Side-chain chemistry of a minibinder against a bacterial DM2 domain

The site on this bacterial DM2 domain-containing protein poses a mixed chemical problem. Aromatic and aliphatic side chains, spread over helices and loops, lie among lysines, arginines and a few acids. A binder must cover the nonpolar surface while leaving the charged groups either paired or in water.

Target sequence: MTTTPKKKNSAFMRPVQVSETLAEIVGAGPMPRTEVTKKLWDYIKKHKLQDPKNKRNINPDAKLAKALGSPQPIDMFKMTSKISQHLKEPTAAPAR

Starting minibinder, 83 residues in three helices: EHMSRKELKKAIKALRELIEEQEERVEESGSEKIKKLFQNLIEAFDFLEVAIESGALDDEDIEEYIKILQEMFQKLVRALENQ

Modelled complex:
């Protein structure tokens, strides 16, 4: 019997709900966080949202700006925190 | 002193293992604050791994992000120690 988890029901693999706003970018959930991240990166690369002068900066398009709450350029790592607000465990109903 | 991309990936893998080792303690804590810290750490970590695989970051960016993750991990561990 192994005592080391092998991605069964781990937080890394547990599906999350995706808000309607974020779903326009990454697709509807539920899906694992790793899948959300992969689809987000696919979107960013497809639409060339990285600043070519500074790859850490993302210049949001209209859809991404809606999810981030701002059209302003954002550090990709700070973007992660904003995107997290659109992910929820399958639990209580949304606010309102 | 710069780390090579290979050394950075080794550090990232080691950190992932340390984070995964904390999951049971996080669940047992019953603390919403600790659960949120853990969730934020996981999400930031996954983002870094995918960004590296995609070639989106140079080594300086990766090193800086690792420092951020280490700070987040230390914050989680201290919260676990203080419960």
């Amino acid at each position: 019997m192994t005592t080391t988890p092998k991605k069964k029901n781990s937080a890394f693999m547990r599906p999350v709900q995706v808000s309607e706003t974020l779903a326009e970018i990454v697709g509807a959930g539920p899906m694992p966080r790793t899948e959300v991240t992969k689809k987000l990166w696919d979107y960013i690369k497809k639409h060339k949202l990285q600043d070519p002068k500074n790859k850490r900066n993302i210049n949001p398009d209209a859809k991404l700006a809606k999810a981030l709450g701002s059209p302003q350029p954002i550090d990709m790592f700070k973007m992660t925190s904003k995107i997290s607000q659109h992910l929820k465990e399958p639990t209580a109903a949304p606010a309102r | 002193e710069h780390m090579s991309r290979k050394e950075l990936k080794k550090a990232i893998k080691a950190l992932r293992e340390l984070i995964e080792e904390q999951e049971e303690r996080v669940e047992e804590s019953g603390s919403e604050k600790i659960k949120k810290l853990f969730q934020n750490l996981i999400e930031a970590f996954d983002f870094l791994e995918v960004a590296i695989e995609s070639g989106a970051l140079d080594d300086e960016d990766i090193e800086e992000y690792i420092k951020i993750l280490q700070e987040m991990f230390q914050k989680l561990v201290r919260a676990l120690e203080n419960q």

The binder's second helix lies across the target's helices, its first meets the target loop around Phe12, and its third reaches target Arg56 and Phe77. All structures and effects on binding described here are a model's predictions, presumably reasonable but never measured. Each mutant is made from the current lead, initially the starting design, and compared with it.

(1) E23K, in the first helix, is predicted to bind worse and is set aside. Binder Glu23 rests against target Ser10 and Ala11 and hydrogen-bonds to the Ala11 backbone. Lysine cannot accept such a bond and may find no substitute, although the mutant is placed too uncertainly to confirm this.

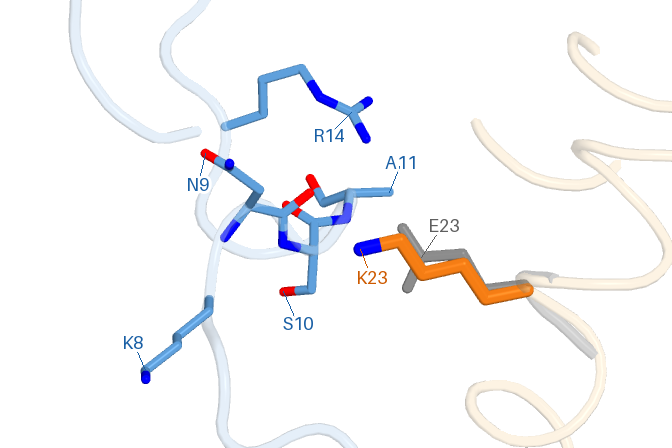
E23K, overlaid on the earlier design's pose, with the old side chain gray, the new one orange and target residues, including Ser10, Ala11 and Arg14, blue. Each close-up shows one of several predicted models, with close polar atoms joined by dashes; the description keeps to bonds found in a majority of the models.

(2) A56Y, in the loop after the second helix, leaves predicted binding about the same. Tyrosine keeps alanine's contact with target Trp41 and adds target Lys45, but binder Ser54 loses that lysine and binder Gln39 loses target Arg33. Gains and losses may cancel, and the alanine stays.

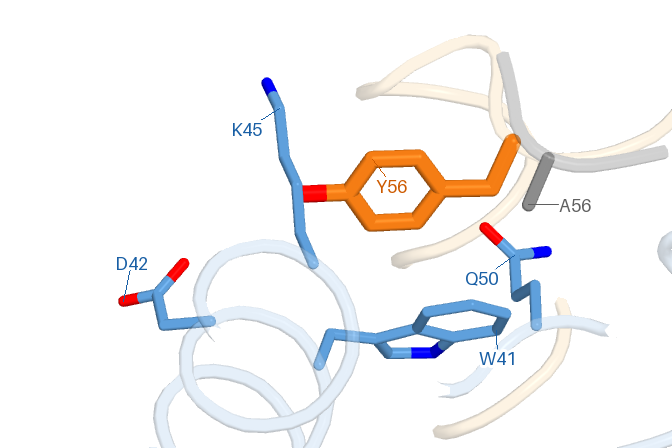
A56Y beside target Trp41, Asp42, Lys45 and Gln50.

(3) With F47H, in the second helix, the design is predicted to bind worse. Binder Phe47 sits in a largely nonpolar pocket formed by target Thr37, Leu40, Trp41, Met76, Met79 and Thr80. Histidine's smaller, more polar ring probably suits these surroundings poorly. No reliable binding arrangement emerges, and the edit is dropped.

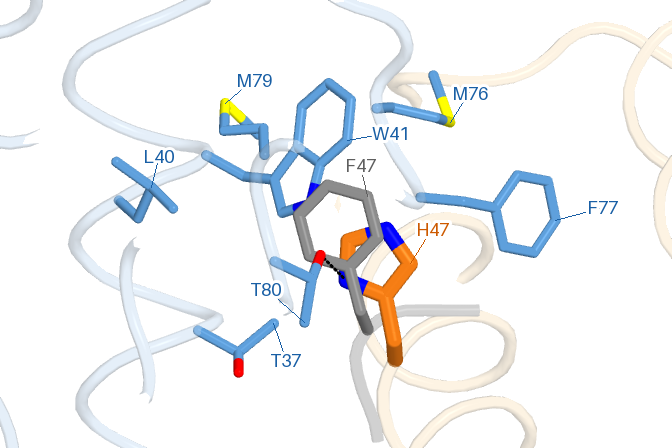
F47H among target Leu40, Trp41, Met76 and Met79.

(4) F47Q is also predicted to bind worse, again without a dependable placement. Glutamine would bring an amide that needs hydrogen-bond partners into the same pocket. Together, the two replacements suggest a need for nonpolar bulk, and the binder retains Phe47.

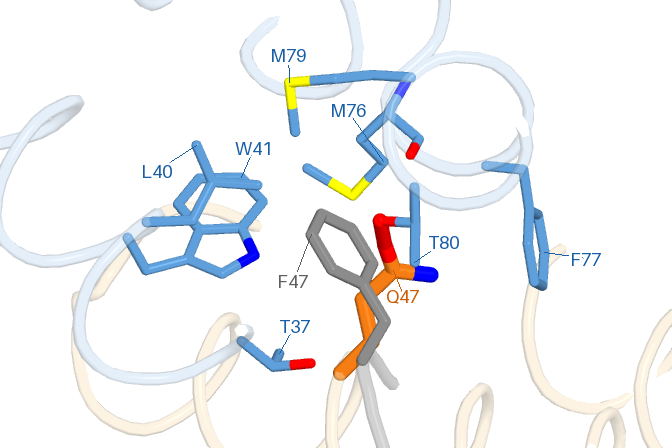
F47Q with target Thr37, Trp41, Met76 and Thr80.

(5) The third-helix mutant Y65V is predicted to bind worse. Binder Tyr65 lies against target Phe77, which a short, branched valine may be unable to reach. The mutant's own contacts are uncertain, and the starting design remains the current lead.

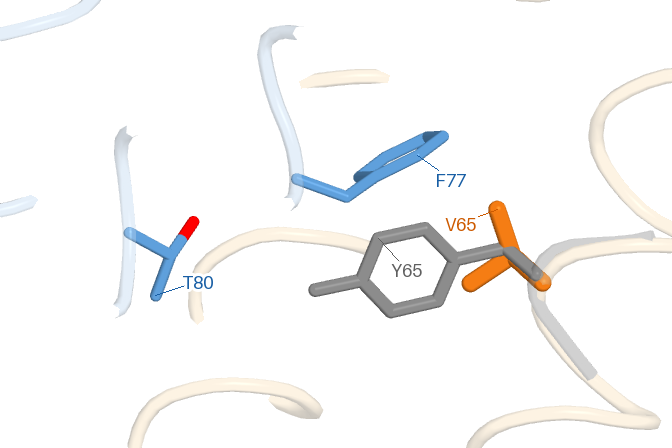
Y65V, superimposed on the earlier design's pose, near target Phe77 and Thr80.

(6) S54R, at the end of the second helix, is predicted to bind better. Serine simply rests against target Lys45, whereas arginine forms a salt bridge with target Asp42 and hydrogen-bonds to Lys45 through its own backbone. Hydrogen bonds also appear between binder Asp46 and target Thr34, and between the binder's Ala56 backbone and target Gln50. The long cation plausibly fastens this end of the helix, and the mutant becomes the current lead.

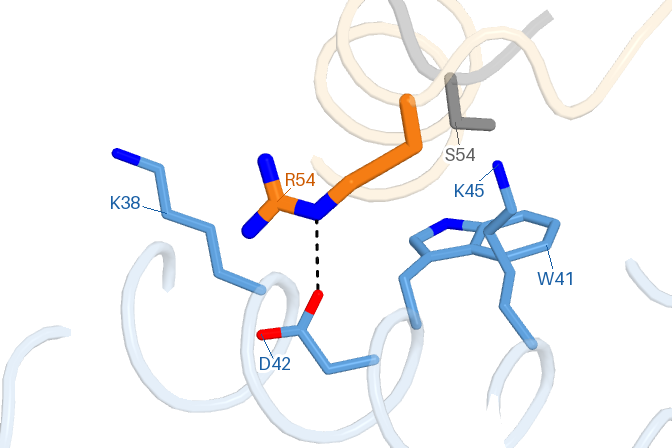
S54R alongside target Lys38, Trp41, Asp42 and Lys45.

(7) Combining I42T, E43R and A51G in the second helix makes little difference to predicted binding. Binder Thr42 keeps target Phe12 but loses Ala11, and binder Gly51 only grazes target Trp41, which alanine contacted. Binder Arg43 replaces a salt bridge to target Arg33 with a meeting of like charges, yet newly reaches target Leu87. That added packing may offset the losses. None of these edits is kept.

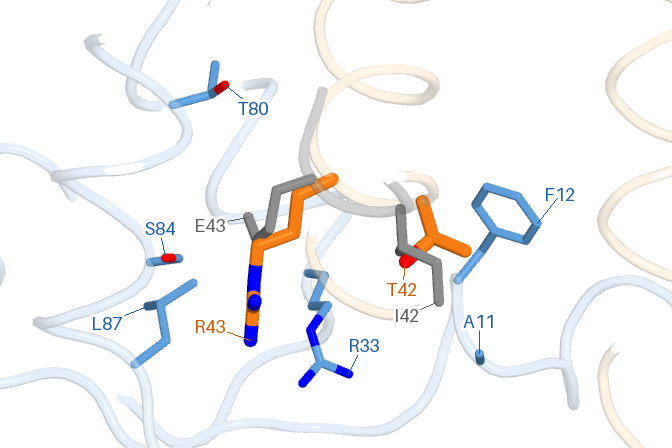
E43R and I42T with target Ala11, Phe12, Arg33, Ser84 and Leu87.

(8) The mutant carrying K13G, E20R and R54H is predicted to bind worse and is discarded. Binder position 13 has no consistent target contact in either form, though glycine may destabilize its helix. Binder Arg20 scarcely reaches target Phe12, and binder His54 lies against target Trp41 and Lys45 without the bridge to Asp42. Other contacts vanish too, including a salt bridge from binder Glu23 to target Arg14. The lost ion pairs are plausible causes, but the edits cannot be separated.

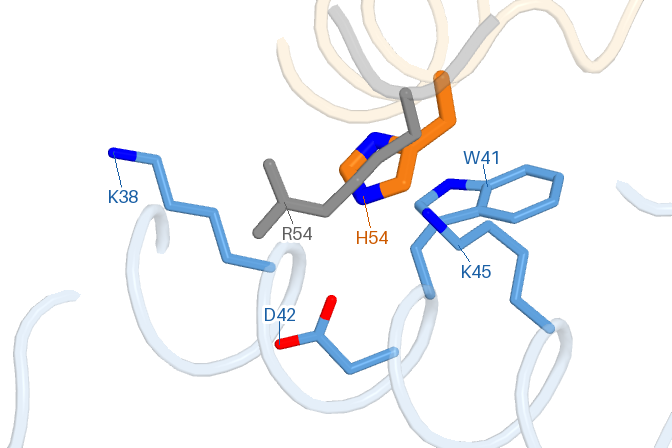
R54H near target Trp41, Asp42 and Lys45.

(9) Together, F45V, L57W and I68V give a design predicted to bind far worse. In the current lead, binder Phe45 touches target Phe12, binder loop residue Leu57 meets target Lys55 and Met76, and binder Ile68 touches target Phe77. Shrinking two side chains while enlarging the other could disturb packing across the site, but there is no trustworthy model of the complex to show it. All three are dropped.

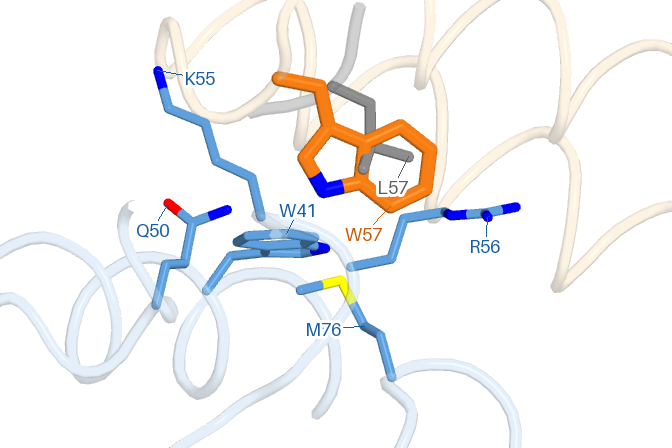
L57W among target Trp41, Lys55, Arg56 and Met76.

(10) R16K, in the first helix, has no appreciable effect on predicted binding. Both side chains contact target Phe12, and lysine avoids arginine's close approach to the like charge of target Lys6. That repulsion apparently matters little, and the current lead stands.

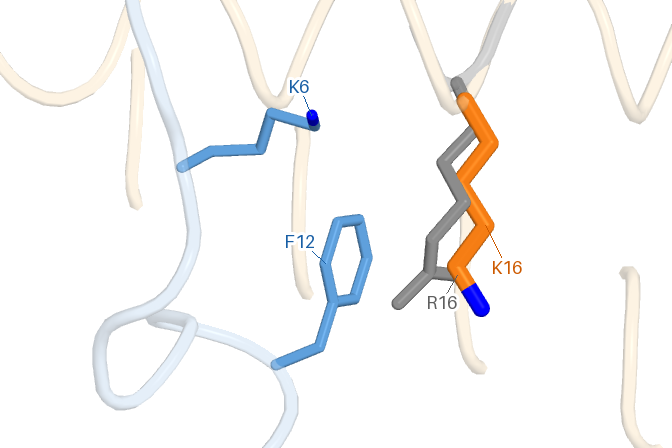
R16K beside target Lys6 and Phe12.

(11) With I42T, E43K and E64M, the binder is predicted to bind worse. Its Thr42 again loses target Ala11, its Lys43 retains only target Ser84, and its Met64, in the third helix, touches target Arg56 without pairing with the charge. Salt bridges to target Arg33 and Arg56 thus disappear, while binder Glu23 releases target Ala11 and Arg14. The accumulated losses probably explain the result, and the edits are not kept.

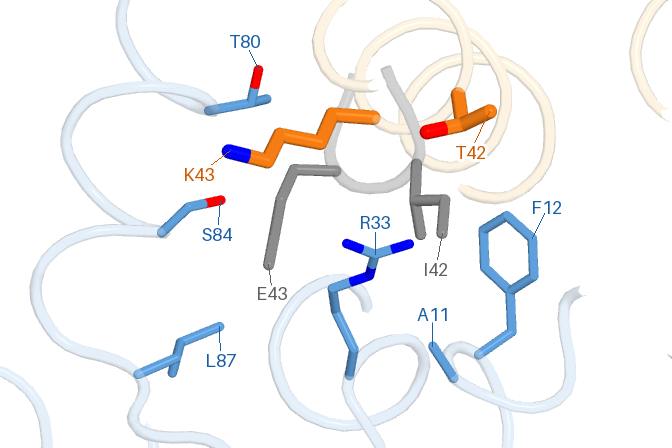
E43K and I42T near target Ala11, Phe12, Arg33 and Ser84.

(12) I68E, in the third helix, is predicted to bind far better. Glutamate preserves isoleucine's contact with target Phe77 and adds a salt bridge to target Arg56, which seems to outweigh the nearby negative charge of target Asp75. Packing also extends elsewhere, with binder Glu43 reaching target Thr80 and binder Phe47 reaching target Ile44. I68E joins S54R in the current lead.

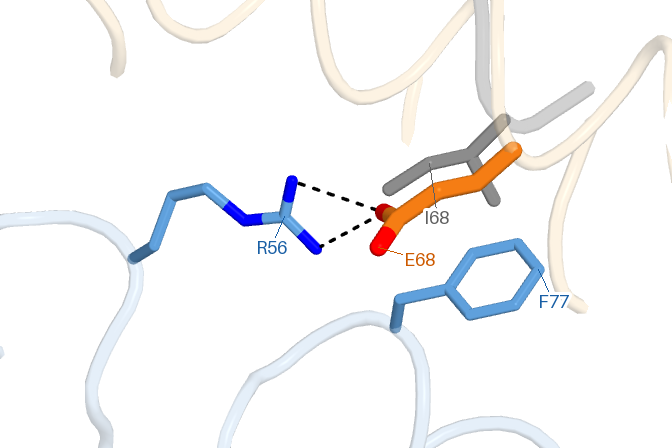
I68E with target Arg56 and Phe77.

(13) The combination of R16M, F45Y and Y65Q is predicted to bind worse. Binder Met16 and Tyr45 both give up target Phe12, as does binder Glu20, and contacts from binder Glu23 to target Arg14 and binder Phe38 to target Ala11 are lost. Binder Gln65 keeps target Met76 and Phe77 and adds Arg56, which also pairs with binder Asp61. A looser hold on the target's Phe12 loop may outweigh these gains, and the current lead is unchanged.

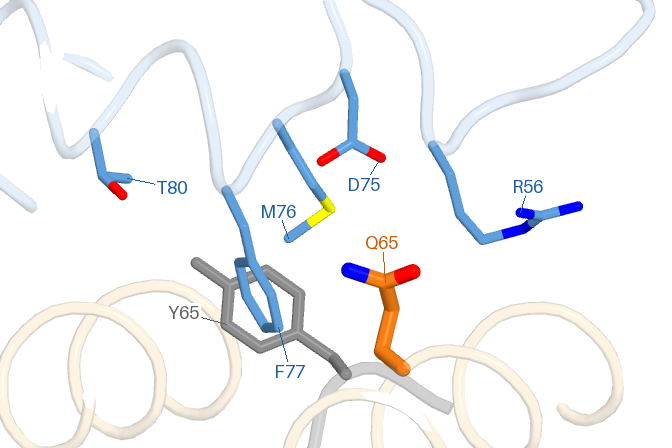
Y65Q beside target Arg56, Met76 and Phe77.

(14) I42V, D46A and V50E, all in the second helix, yield a mutant predicted to bind better. Binder Val42 preserves contacts with target Ala11, Phe12 and Arg33. Binder Ala46 surrenders hydrogen bonds to target Thr34 and Thr37 but still touches the latter. Binder Glu50 leaves target Thr37 while keeping Lys38 and Trp41, and binder Arg54 gains contact with that tryptophan and a hydrogen bond to the target's Lys38 backbone. An acid may be easier to accommodate beside the lysine than against the threonines, though no edit can be credited individually. All three carry forward.

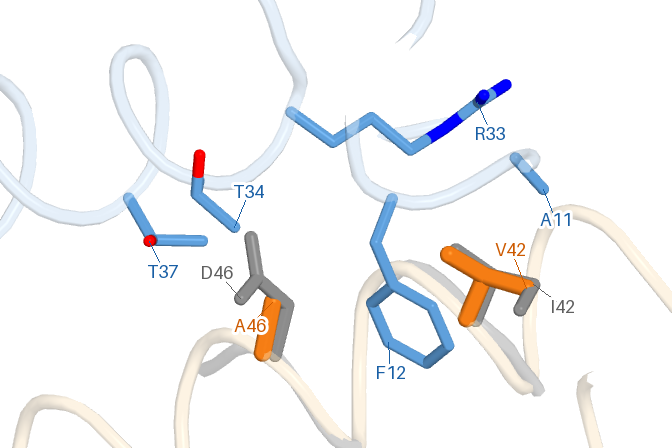
I42V and D46A with target Phe12, Arg33, Thr34 and Thr37.

(15) The mutant with E43R, F45W and L69F is predicted to bind far worse and is set aside. Binder Arg43 loses the salt bridge to target Arg33, but adds target Val36, Ile83 and Leu87 and a hydrogen bond to Thr37. Binder Trp45 and Phe69 keep their predecessors' contacts with target Phe12 and Phe77, respectively. The contacts do not explain so large a decline, although crowding by three bigger side chains is possible.

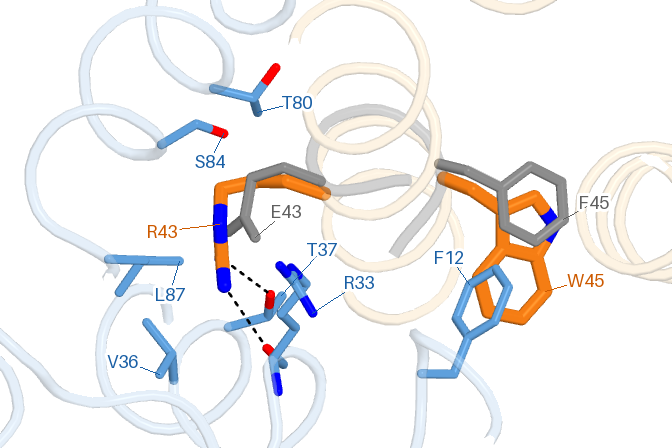
E43R and F45W among target Phe12, Arg33, Thr37 and Leu87.

(16) E23R is predicted to bind about as well as the current lead. Glutamate's bond to the target's Ala11 backbone gives way to one with the Asn9 backbone, and its salt bridge to target Arg14 becomes a like-charge approach. Neighbors appear to compensate, as binder Glu27 pairs with that arginine and binder Glu20 hydrogen-bonds to target Ser10 and Ala11. Binder Phe47 loses target Thr37. The edit is not adopted.

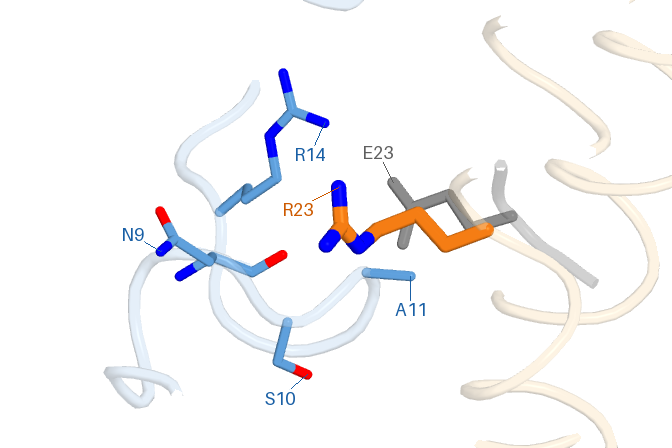
E23R near target Asn9, Ser10, Ala11 and Arg14.

(17) With R16K, E23D and E43L, the design is predicted to bind better. Binder Lys16 still touches target Phe12, and the shorter binder Asp23 retains the bonds to the target's Ala11 backbone and Arg14. Binder Leu43 trades a salt bridge for broad packing against target Arg33, Thr37, Thr80, Ile83, Ser84 and Leu87, while binder Ala46 gains target Thr34. Leucine plausibly fills this partly nonpolar patch without burying a charge, though its contribution is not isolated. All three edits are kept.

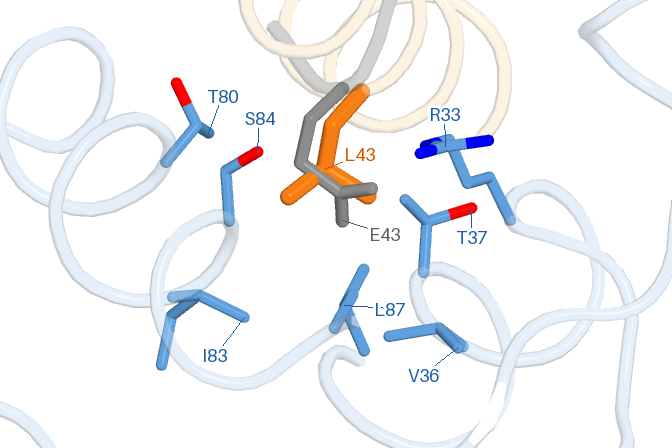
E43L among target Arg33, Thr37, Thr80, Ile83, Ser84 and Leu87.

Mutant 17 is the best design overall and is predicted to bind far better than the start, with a confidently modelled interface. It carries R16K, E23D, I42V, E43L, D46A, V50E, S54R and I68E.

Final sequence: EHMSRKELKKAIKALKELIEEQDERVEESGSEKIKKLFQNLVLAFAFLEEAIERGALDDEDIEEYIKELQEMFQKLVRALENQ

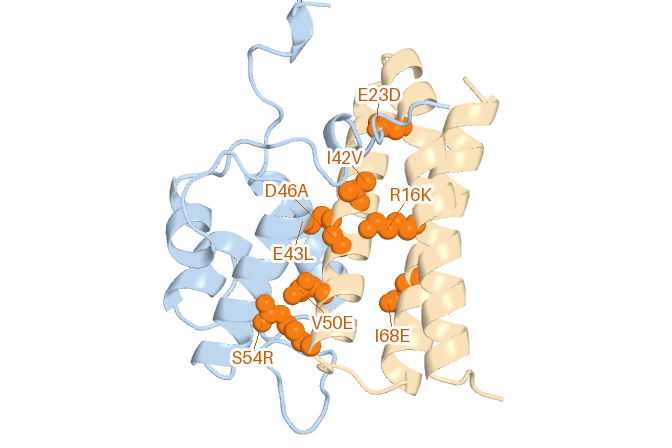
The whole final complex, with the target pale blue, the binder pale orange and side chains that differ from the start as orange spheres.

The predictions favor a nonpolar center flanked by matched charges. On the binder, that means phenylalanine at 47 for the pocket beside target Trp41, tyrosine at 65 against target Phe77, arginine at 54 to reach target Asp42, and glutamate at 68 to pair with target Arg56. Leucine at 43, valine at 42, alanine at 46 and glutamate at 50 are also favored, though only on the evidence of combined edits. The target's Phe12 loop appears best served by packing from residues such as binder Phe45, with a side chain at binder position 23 that hydrogen-bonds to the loop's backbone, as either acid or arginine does. The predictions argue against polar residues at binder position 47, valine at 65, lysine at 23, and combinations that uncover target Phe12 or remove several salt bridges at once.